The target is Fe-S cluster assembly iron-binding protein IscA from *Bacillus*, shown here as a sequence that may be one domain of it. The binder is a nanobody, and residues in both chains are numbered sequentially along the sequences shown.

Target: MFTITNAAQEVLERAIKQEQQNEDEKLYVRLAIGISSCTPQLLTLSLEEKPIRGDQVYPFDHIDILIHEDEFKYFHHKQLDYIRDALGEARFQLIKL

Starting nanobody, the first reference: QVKLQESGGGLVQPGESLTLSCAVSVRILSFNVLGWYRQAPGKQREMVASIDIFFYEKYLDSVKGRFTVSRDNTKNTVKLQMNSLKPEDTAIYYCNAGKFLLRSEYDYWGQGTQVTVSS

The two are predicted to dock like this:
Amino acid sequence: MFTITNAAQEVLERAIKQEQQNEDEKLYVRLAIGISSCTPQLLTLSLEEKPIRGDQVYPFDHIDILIHEDEFKYFHHKQLDYIRDALGEARFQLIKL
Amino acid sequence: QVKLQESGGGLVQPGESLTLSCAVSVRILSFNVLGWYRQAPGKQREMVASIDIFFYEKYLDSVKGRFTVSRDNTKNTVKLQMNSLKPEDTAIYYCNAGKFLLRSEYDYWGQGTQVTVSS
Repeated sequence: MFTITNAAQEVLERAIKQEQQNEDEKLYVRLAIGISSCTPQLLTLSLEEKPIRGDQVYPFDHIDILIHEDEFKYFHHKQLDYIRDALGEARFQLIKL
Repeated sequence: QVKLQESGGGLVQPGESLTLSCAVSVRILSFNVLGWYRQAPGKQREMVASIDIFFYEKYLDSVKGRFTVSRDNTKNTVKLQMNSLKPEDTAIYYCNAGKFLLRSEYDYWGQGTQVTVSS
């Protein structure tokens, strides 16, 4: 099960509206996991014009999220949130449910 | 094929400004991060500035307040405004675009543009 908070959805919807070429253009939000030897499981976000083979589309009220099927295990029982850290910096985080 | 092409480098006096531009052959909204690196002779390449799809900017401490990175998704360009240039800013500046997909990191680099600040 994968969910998203209203706060995260509002930020992502605003980003899509800023990047659309026109109101009819469909943009998707890709969630992916970056991996390095020093920092495992880094959450990454990008915008996409269309799904690729193996993508699953997760529709929410105002946005569509792409997660590739090879990466489902990293998002299982997770919630995407947008929160401020201890230093006051706003960021996206995956929260374990 | 993704191609990045820098422009705007040159020879300037200390205290002057330059604007670097990077033209990207595809829409830049699909990259997780875009930015600028530099490499001076005999030194390792270092990150100078970066900007993500949410317009969050990061800077090398020595350039904060003097350099500004920006992106224009309609023109598929990334720019670096460099003000108050110092001789220690002399380097080849490289445009970089990064994407993570399927547990792989894809980095794309331009060929670089020389910035020389005379002493």

The structures and the changes in binding described here are computed by a model that judges predicted interfaces; none has been measured.

The first variant is Leu29Ala + Ser30Tyr + Asn32Leu, all in CDR1. In the reference, Leu29 packs on the target's Leu27 and Leu47 and pairs backbone to backbone with Leu47. Ser30 only grazes the strand from Ser46 to Glu48, and the Asn32 side chain hydrogen-bonds to the backbone of Leu45. By the model, the variant is much less likely to bind, and the reference is kept. No reliable placement emerges, so new contacts cannot be read. One likely factor is that leucine at 32 has no side-chain group able to replace asparagine's hydrogen bond.

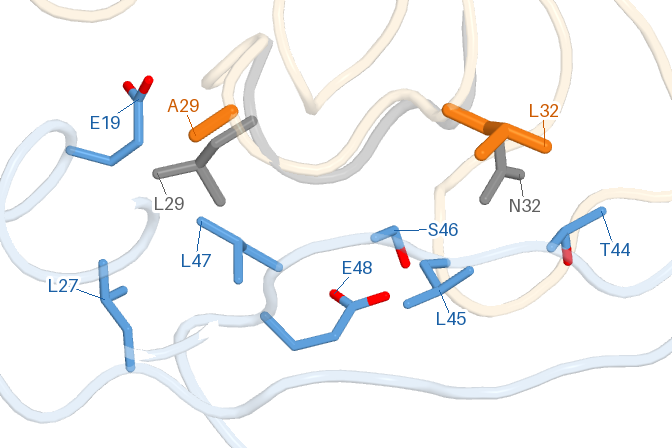
Close-up of Leu29Ala and Asn32Leu laid onto the earlier design's pose, with old side chains gray, new ones orange and target residues including Leu27, Leu45 and Leu47 blue. Throughout, dashed lines are the polar contacts of just the one model drawn; a bond that most other predictions lack is treated as absent in the text.

The next substitution is Tyr56Asn in CDR2. In the reference, Tyr56 makes no steady contact with the target. Predicted affinity is essentially unchanged, and the reference stays in place. Asn56 makes no steady contact either, which probably explains why exchanging a large aromatic residue for a small polar one matters so little here.

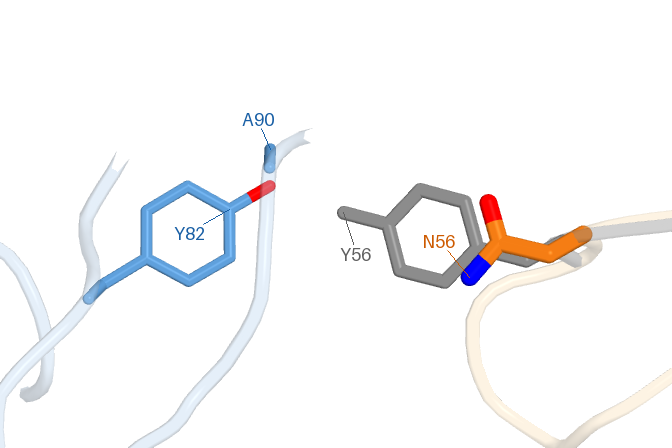
Close-up of Tyr56Asn, with target residues Tyr82 and Ala90 drawn.

Ile53Val also falls in CDR2, where Ile53 packs on the target's Leu45 and Ser46. The modelled interface neither improves nor deteriorates appreciably, so the reference is retained. Val53 packs on Leu47 instead. Valine is slightly smaller but equally nonpolar, so this stretch of strand probably still receives a suitable greasy side chain.

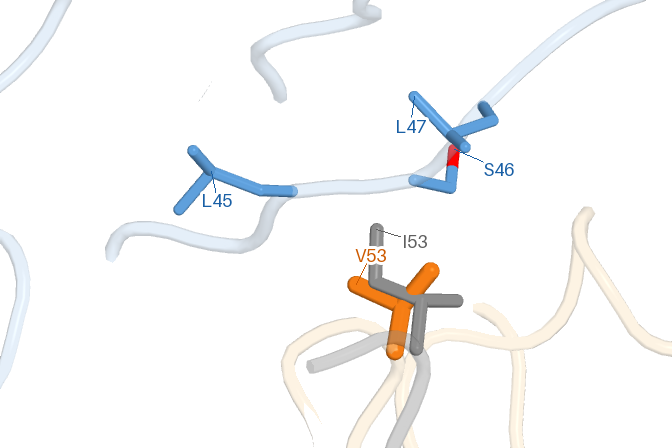
Close-up of Ile53Val, with target residues Leu45, Ser46 and Leu47 drawn.

The following variant joins Asn32Leu + Phe100Trp + Arg103Asn. Asn32 holds the backbone of the target's Leu45. In CDR3, Phe100 packs on Gly34 and Thr44, while Arg103 packs on Ile35 and Tyr74, hydrogen-bonds to Tyr74, and bonds to Glu71 through its own backbone. The combination is predicted to impair binding severely, and it is not carried forward. The model gives no dependable pose. Lost side-chain hydrogen bonding at 32 may contribute, but the three effects cannot be separated.

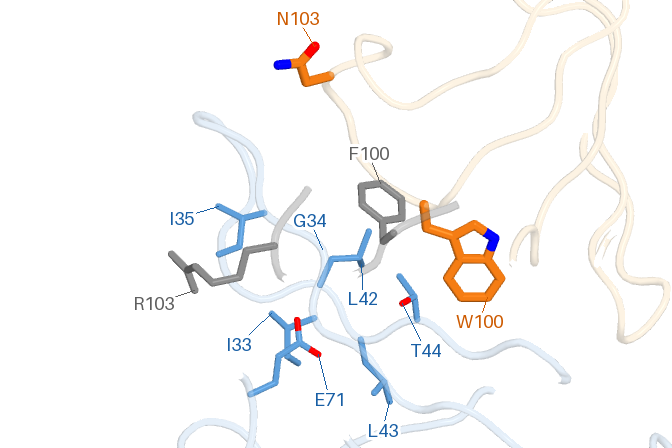
Close-up of Phe100Trp and Arg103Asn laid onto the earlier design's pose, with target residues including Gly34, Ile35, Thr44 and Glu71 drawn.

Leu29Arg + Phe54His + Phe100Gly changes one residue in each CDR. Leu29 packs on the target's Leu27 and Leu47, Phe54 sits among Leu12, Ala15, Leu45 and Phe92, and Phe100 lies against Gly34 and Thr44. Predicted affinity is far lower, leaving the reference as it was. The new residues have no trustworthy placement. A plausible reason is the loss of nonpolar surface at all three positions, although the variant does not show which loss weighs most.

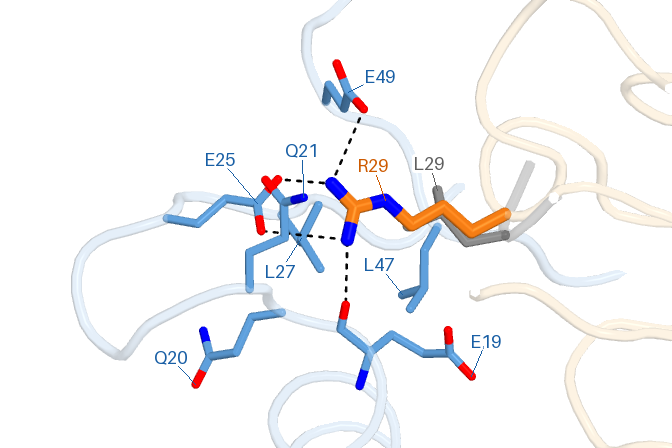
Close-up of Leu29Arg, with target residues including Glu19, Glu25, Leu27 and Leu47 drawn.

In CDR3, Leu102Ser replaces a leucine that packs on the target's His68 and bonds to Glu71 through its backbone. The model sees almost no difference in binding, and the reference does not change. Ser102 packs on His68 and hydrogen-bonds with it, while the backbone bond to Glu71 is no longer seen. Nearby, Asn32 now packs on Thr44, Leu101 on Ile52 and Arg103 on Glu71. Serine's polar contact may offset the lost leucine surface.

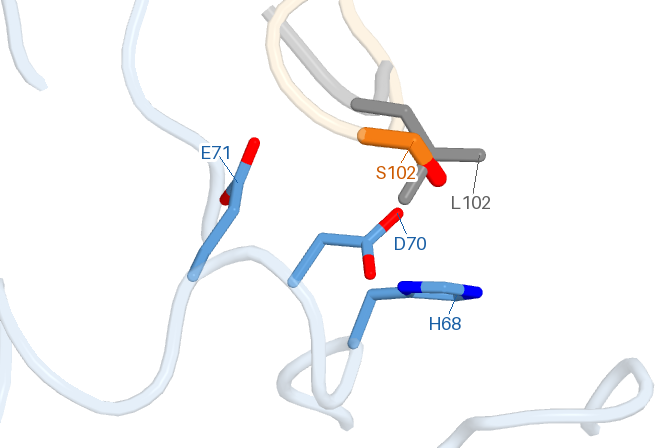
Close-up of Leu102Ser, with target residues His68, Asp70 and Glu71 drawn.

Phe100Asn tests a polar side chain where Phe100 packs on the target's Gly34 and Thr44. The variant is about as likely to bind as the reference, by the model, and does not replace it. Asn100 still packs on both residues, and the neighbouring Leu101 gains contact with Ile52. Keeping these contacts probably limits the cost of losing the aromatic ring; this part of the target appears to tolerate polarity.

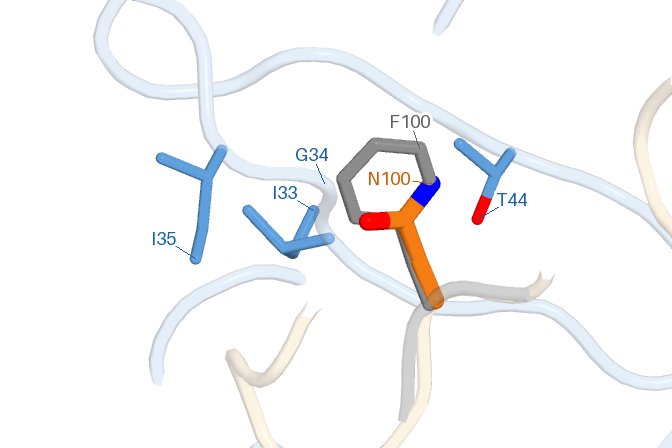
Close-up of Phe100Asn, with target residues Ile33, Gly34, Ile35 and Thr44 drawn.

Ile53Gly + Phe54Val + Phe100Gly shortens three side chains at once. Ile53 packs on the target's Leu45 and Ser46, Phe54 on Leu12, Ala15, Leu45 and Phe92, and Phe100 on Gly34 and Thr44. The modelled interface deteriorates, and the earlier design remains the reference. No clear pose is available for the new side chains. Each substitution removes nonpolar bulk, so weaker packing is a reasonable inference, with the blame shared among them.

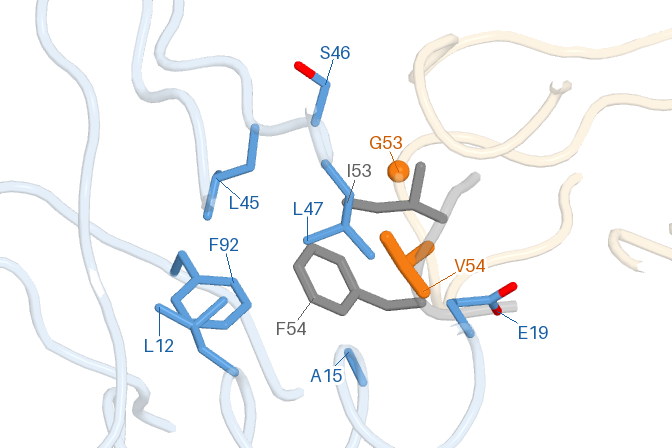
Close-up of Ile53Gly and Phe54Val laid onto the earlier design's pose, with target residues including Leu12, Ala15, Leu45 and Phe92 drawn.

Phe100Tyr + Leu102Gly + Arg103Gly rebuilds part of CDR3. In the reference, Phe100 packs on the target's Gly34 and Thr44, Leu102 packs on His68 and bonds to Glu71 through its backbone, and Arg103 reaches Ile35, Glu71 and Tyr74. Binding is predicted to improve greatly, and this variant becomes the new reference. Tyr100 keeps its predecessor's packing, Gly102 keeps the backbone bond, and Gly103 has only a marginal contact with Glu71. Asn32 gains packing and a hydrogen bond with Thr44, and Leu101 packs on Ile52, while Leu29 loses its contact with Leu27. Less bulk at 102 and 103 may let neighbouring residues settle better, but the gain belongs to the combination.

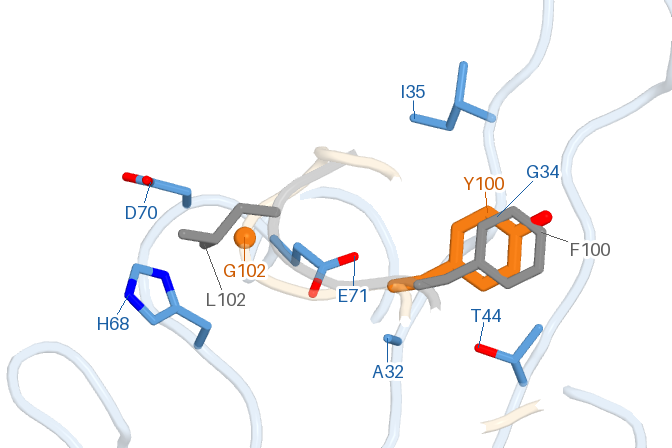
Close-up of Phe100Tyr and Leu102Gly, with target residues including Gly34, Thr44, His68 and Glu71 drawn.

Arg27Asp + Lys99Ile + Tyr100Phe starts from that new reference. Arg27 forms salt bridges with the target's Glu25 and Glu49, packs on Gln21 and Glu49, and hydrogen-bonds to the backbone of Glu19. Lys99 forms a salt bridge with Glu48 despite lying near the like-charged Arg30, and Tyr100 packs on Gly34 and Thr44. The variant is much less likely to bind, by the model, and is set aside. Its pose is unresolved. Removing two positive charges that face target glutamates is a likely cause, with aspartate adding a negative charge beside them.

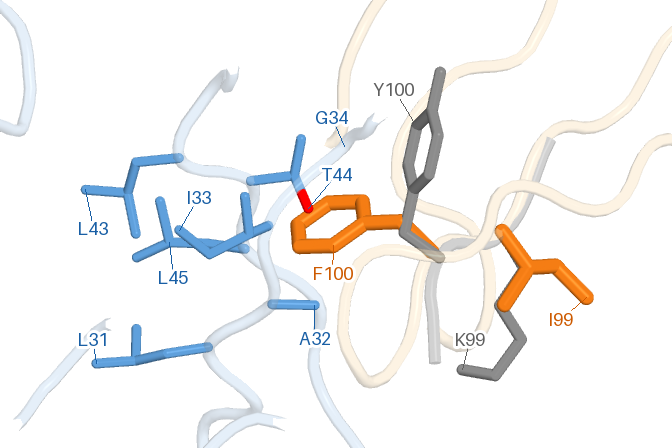
Close-up of Tyr100Phe and Lys99Ile laid onto the earlier design's pose, with target residues including Ala32, Gly34 and Thr44 drawn.

Phe31Met + Ile53Val + Gly103Leu spans all three CDRs. Phe31 has only a slight contact with the target's Ser46, Ile53 packs on Leu45 and Ser46, and Gly103 lies at the edge of Glu71. Predicted affinity drops sharply, and the reference stands. The model does not settle on a pose. Ile53Val alone was nearly neutral in the starting design, so the loss more likely involves the other two substitutions or the combination; leucine's added bulk at 103 is one candidate.

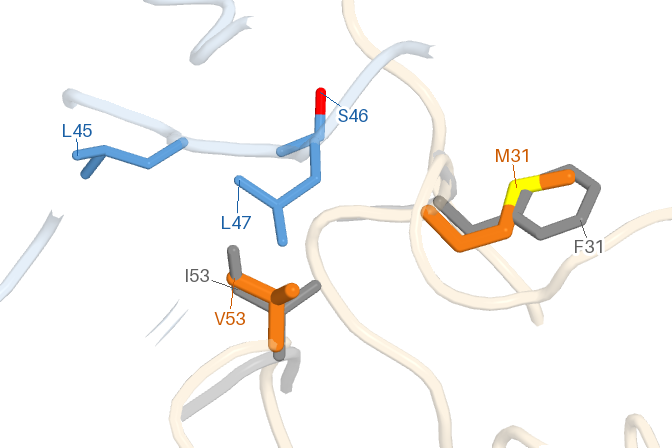
Close-up of Phe31Met and Ile53Val, with target residues Leu45, Ser46 and Leu47 drawn.

Glu57Thr exchanges a charged CDR2 residue for a small, neutral one. Glu57 has no steady contact with the target. The variant is predicted to bind better, a plain improvement, and becomes the reference. Thr57 makes no steady contact either, and the only listed change is that Arg27 no longer packs on Glu49, though their salt bridge remains. These contacts do not explain the gain.

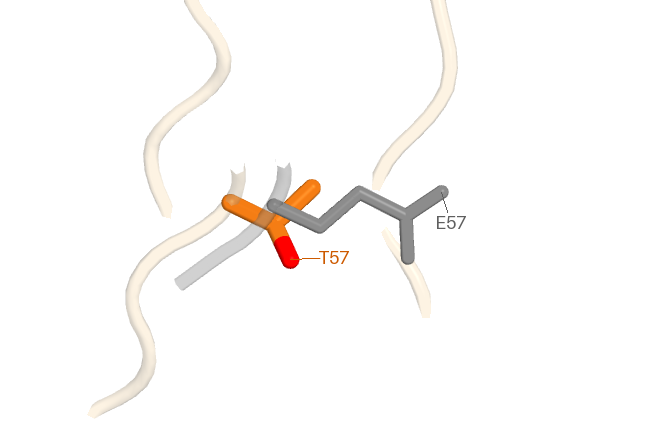
Close-up of Glu57Thr, with no target residue close enough to be drawn.

Leu29Ala + Tyr56Ile + Leu101Val follows. In the current reference, Leu29 packs on the target's Glu19 and Leu47 and shares a backbone pairing with Leu47. Tyr56 now packs on and hydrogen-bonds with Arg91, while Leu101 packs on Arg30, Ile52 and His68. The modelled interface deteriorates markedly, so the substitutions are not kept. Ala29 retains its listed contacts, but Ile56 has only a faint contact with Ala90, and Val101 keeps Arg30 alone. Arg27 regains packing on Glu49 and Phe54 gains Val11 and Ala15, while Asn32 loses its hydrogen bond with Thr44. Reduced side-chain reach at 56 and 101 may contribute, but the effects are mixed.

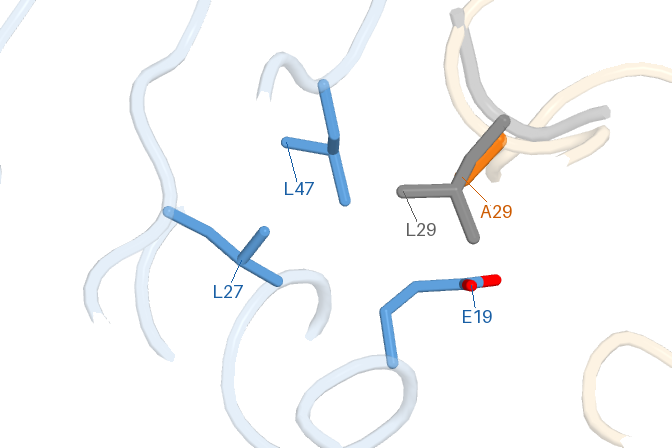
Close-up of Leu29Ala, with target residues Glu19, Leu27 and Leu47 drawn.

Leu29Ala is then modelled alone. Leu29 packs on the target's Glu19 and Leu47 and pairs with the Leu47 backbone. By itself, the substitution is predicted to impair binding strongly, and the reference is unchanged. Ala29 keeps the same partners, but Arg27 loses packing on Gln21 and Leu101 loses His68. Alanine offers less nonpolar surface, so contact with the right residues is probably not enough. This result also suggests that Leu29Ala accounts for much of the preceding variant's loss.

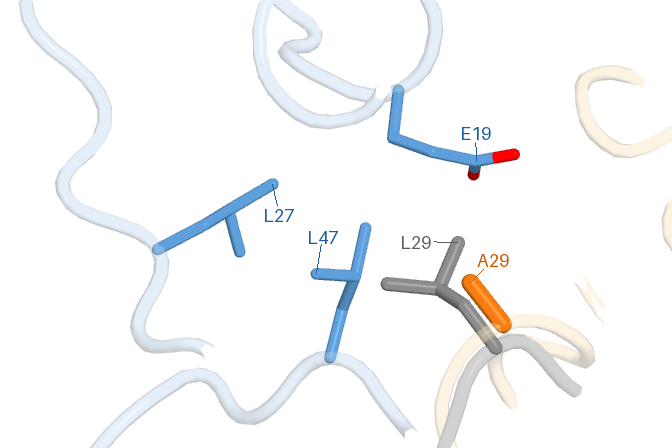
Close-up of Leu29Ala as a single substitution, with target residues Glu19, Leu27 and Leu47 drawn.

Phe31Leu, also in CDR1, replaces an aromatic residue whose contact with the target's Ser46 is marginal. The variant is less likely to bind, by the model, and the reference is retained. Leu31 has no steady target contact. So small a change at the interface does not account for the loss; the aromatic ring may matter within the nanobody itself, but that is only a possibility.

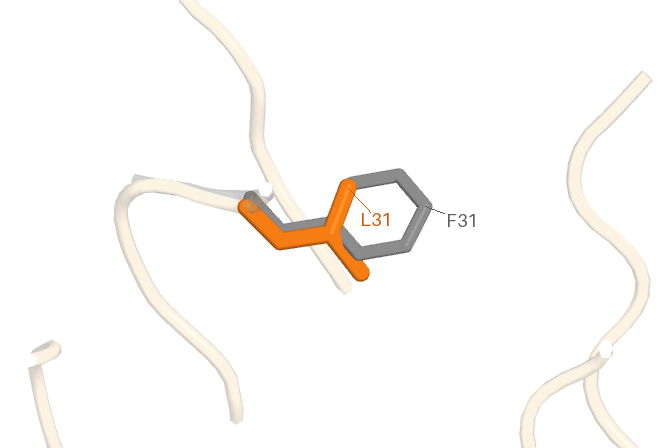
Close-up of Phe31Leu, with no target residue close enough to be drawn.

Leu29Phe + Phe31Ile + Asn32Gly alters three nearby CDR1 positions. Leu29 packs on the target's Glu19 and Leu47, Phe31 grazes Ser46, and Asn32 packs on and hydrogen-bonds with Thr44 while its side chain also holds the Leu45 backbone. Predicted affinity is far lower, and the variant is not adopted. Phe29 keeps its partners and adds Leu27, and Ile31 still grazes Ser46, but Gly32 has only weak contact with Leu45 and Ser46. Gly102 also loses its backbone bond to Glu71. Glycine has no side chain to replace asparagine's hydrogen bonds, a likely contributor that extra packing at 29 does not offset.

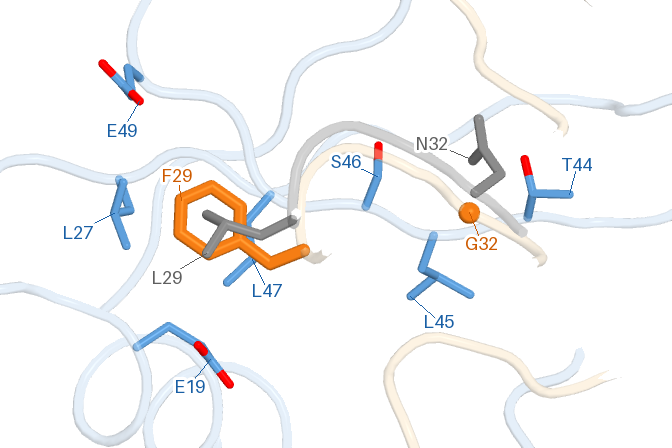
Close-up of Leu29Phe and Asn32Gly, with target residues including Leu27, Thr44, Leu45 and Leu47 drawn.

Arg27Tyr + Ser30Tyr + Tyr100Trp introduces three large aromatic residues. Arg27 forms salt bridges with the target's Glu25 and Glu49 and holds the Glu19 backbone, Ser30 pairs backbone to backbone with Leu47, and Tyr100 packs on Gly34 and Thr44. Binding is predicted to suffer severely, so the reference remains. The new side chains cannot be placed with confidence. Tyrosine cannot supply arginine's positive charge at 27, which may explain part of the loss.

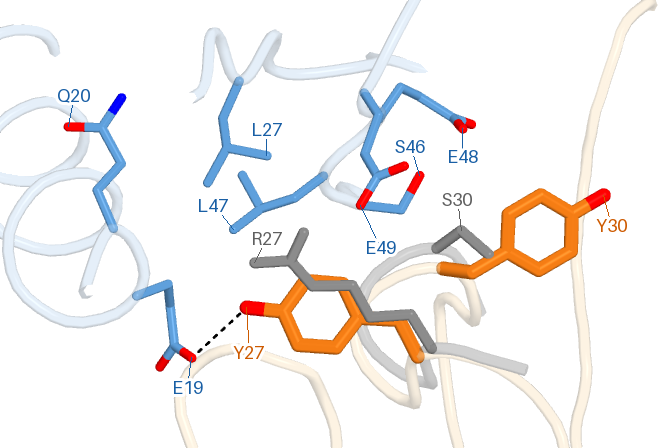
Close-up of Arg27Tyr and Ser30Tyr, with target residues including Glu19, Leu47 and Glu49 drawn.

Arg27Val + Asn32Thr + Tyr56His brings together two CDR1 changes and one in CDR2. Arg27 engages the target's Glu19, Gln21, Glu25 and Glu49, Asn32 bonds with Thr44 and the Leu45 backbone, and Tyr56 packs on and hydrogen-bonds with Arg91. The modelled interface is much poorer, and the reference is kept. Again, the variant has no well-defined pose. Valine's lack of charge at 27 is a plausible factor, although the contributions of 32 and 56 remain unknown.

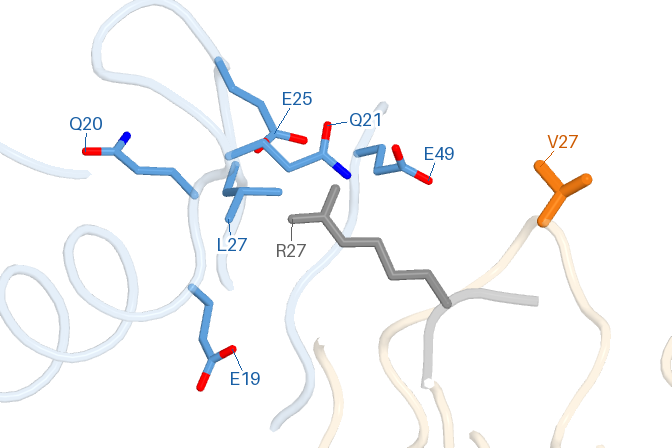
Close-up of Arg27Val laid onto the earlier design's pose, with target residues including Glu19, Glu25 and Glu49 drawn.

The best design by these predictions is the reference set by Glu57Thr, which also carries Phe100Tyr + Leu102Gly + Arg103Gly. It is predicted to be far more likely to bind than the starting nanobody.

Best predicted nanobody: QVKLQESGGGLVQPGESLTLSCAVSVRILSFNVLGWYRQAPGKQREMVASIDIFFYTKYLDSVKGRFTVSRDNTKNTVKLQMNSLKPEDTAIYYCNAGKYLGGSEYDYWGQGTQVTVSS

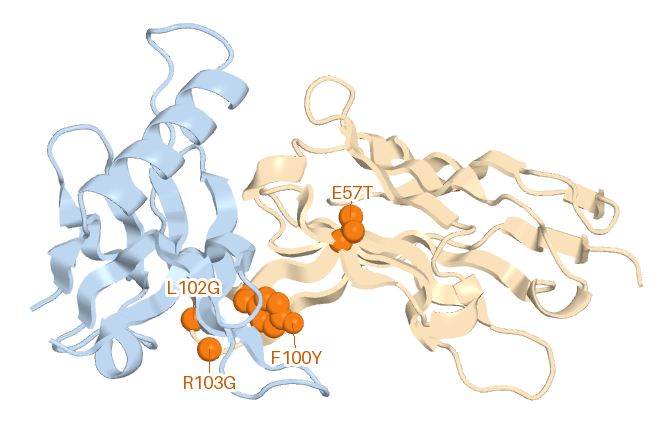
The whole final complex, with the target pale blue, the nanobody pale orange and the side chains that differ from the start shown as orange spheres.

Overall, the predictions favor a nanobody that lies along the target's strand from Thr44 to Glu48 and also reaches the helix residues Leu12 and Glu19. Position 29 carries the clearest lesson: it calls for leucine, since alanine alone is costly even with the same partners. Arginine and phenylalanine also appear in poor combinations there. Position 27 favors a positive charge facing Glu25 and Glu49, and Lys99 seems to play a similar role near Glu48; both inferences rest on combined substitutions. Asn32 is best kept for its hydrogen bonds, as leucine, glycine and threonine all occur in much weaker variants, though never alone.

In CDR2, a nonpolar side chain suits position 53, where isoleucine and valine are nearly equivalent in the starting design. Phenylalanine at 54 fits the nonpolar surface around Leu12, Leu45 and Phe92, but its importance has not been isolated. Tyr56 contacts Arg91 in the best design, yet asparagine cost little in the starting one, so its value is uncertain. Threonine at 57 is favored over glutamate for reasons the contacts do not reveal, and Phe31 is better kept than changed to leucine.

In CDR3, position 100 accepts tyrosine, phenylalanine or asparagine against Gly34 and Thr44 in at least some settings, whereas the glycine and tryptophan variants all fare poorly in combinations. Leu101 supplies packing on Arg30, Ile52 and His68 and is reasonable to keep. Small residues work at 102 and 103, where glycines belong to the strongest combined gain. The predictions advise against trimming Leu29, removing positive charge near the glutamates, or sacrificing Asn32's hydrogen bonds for bulk.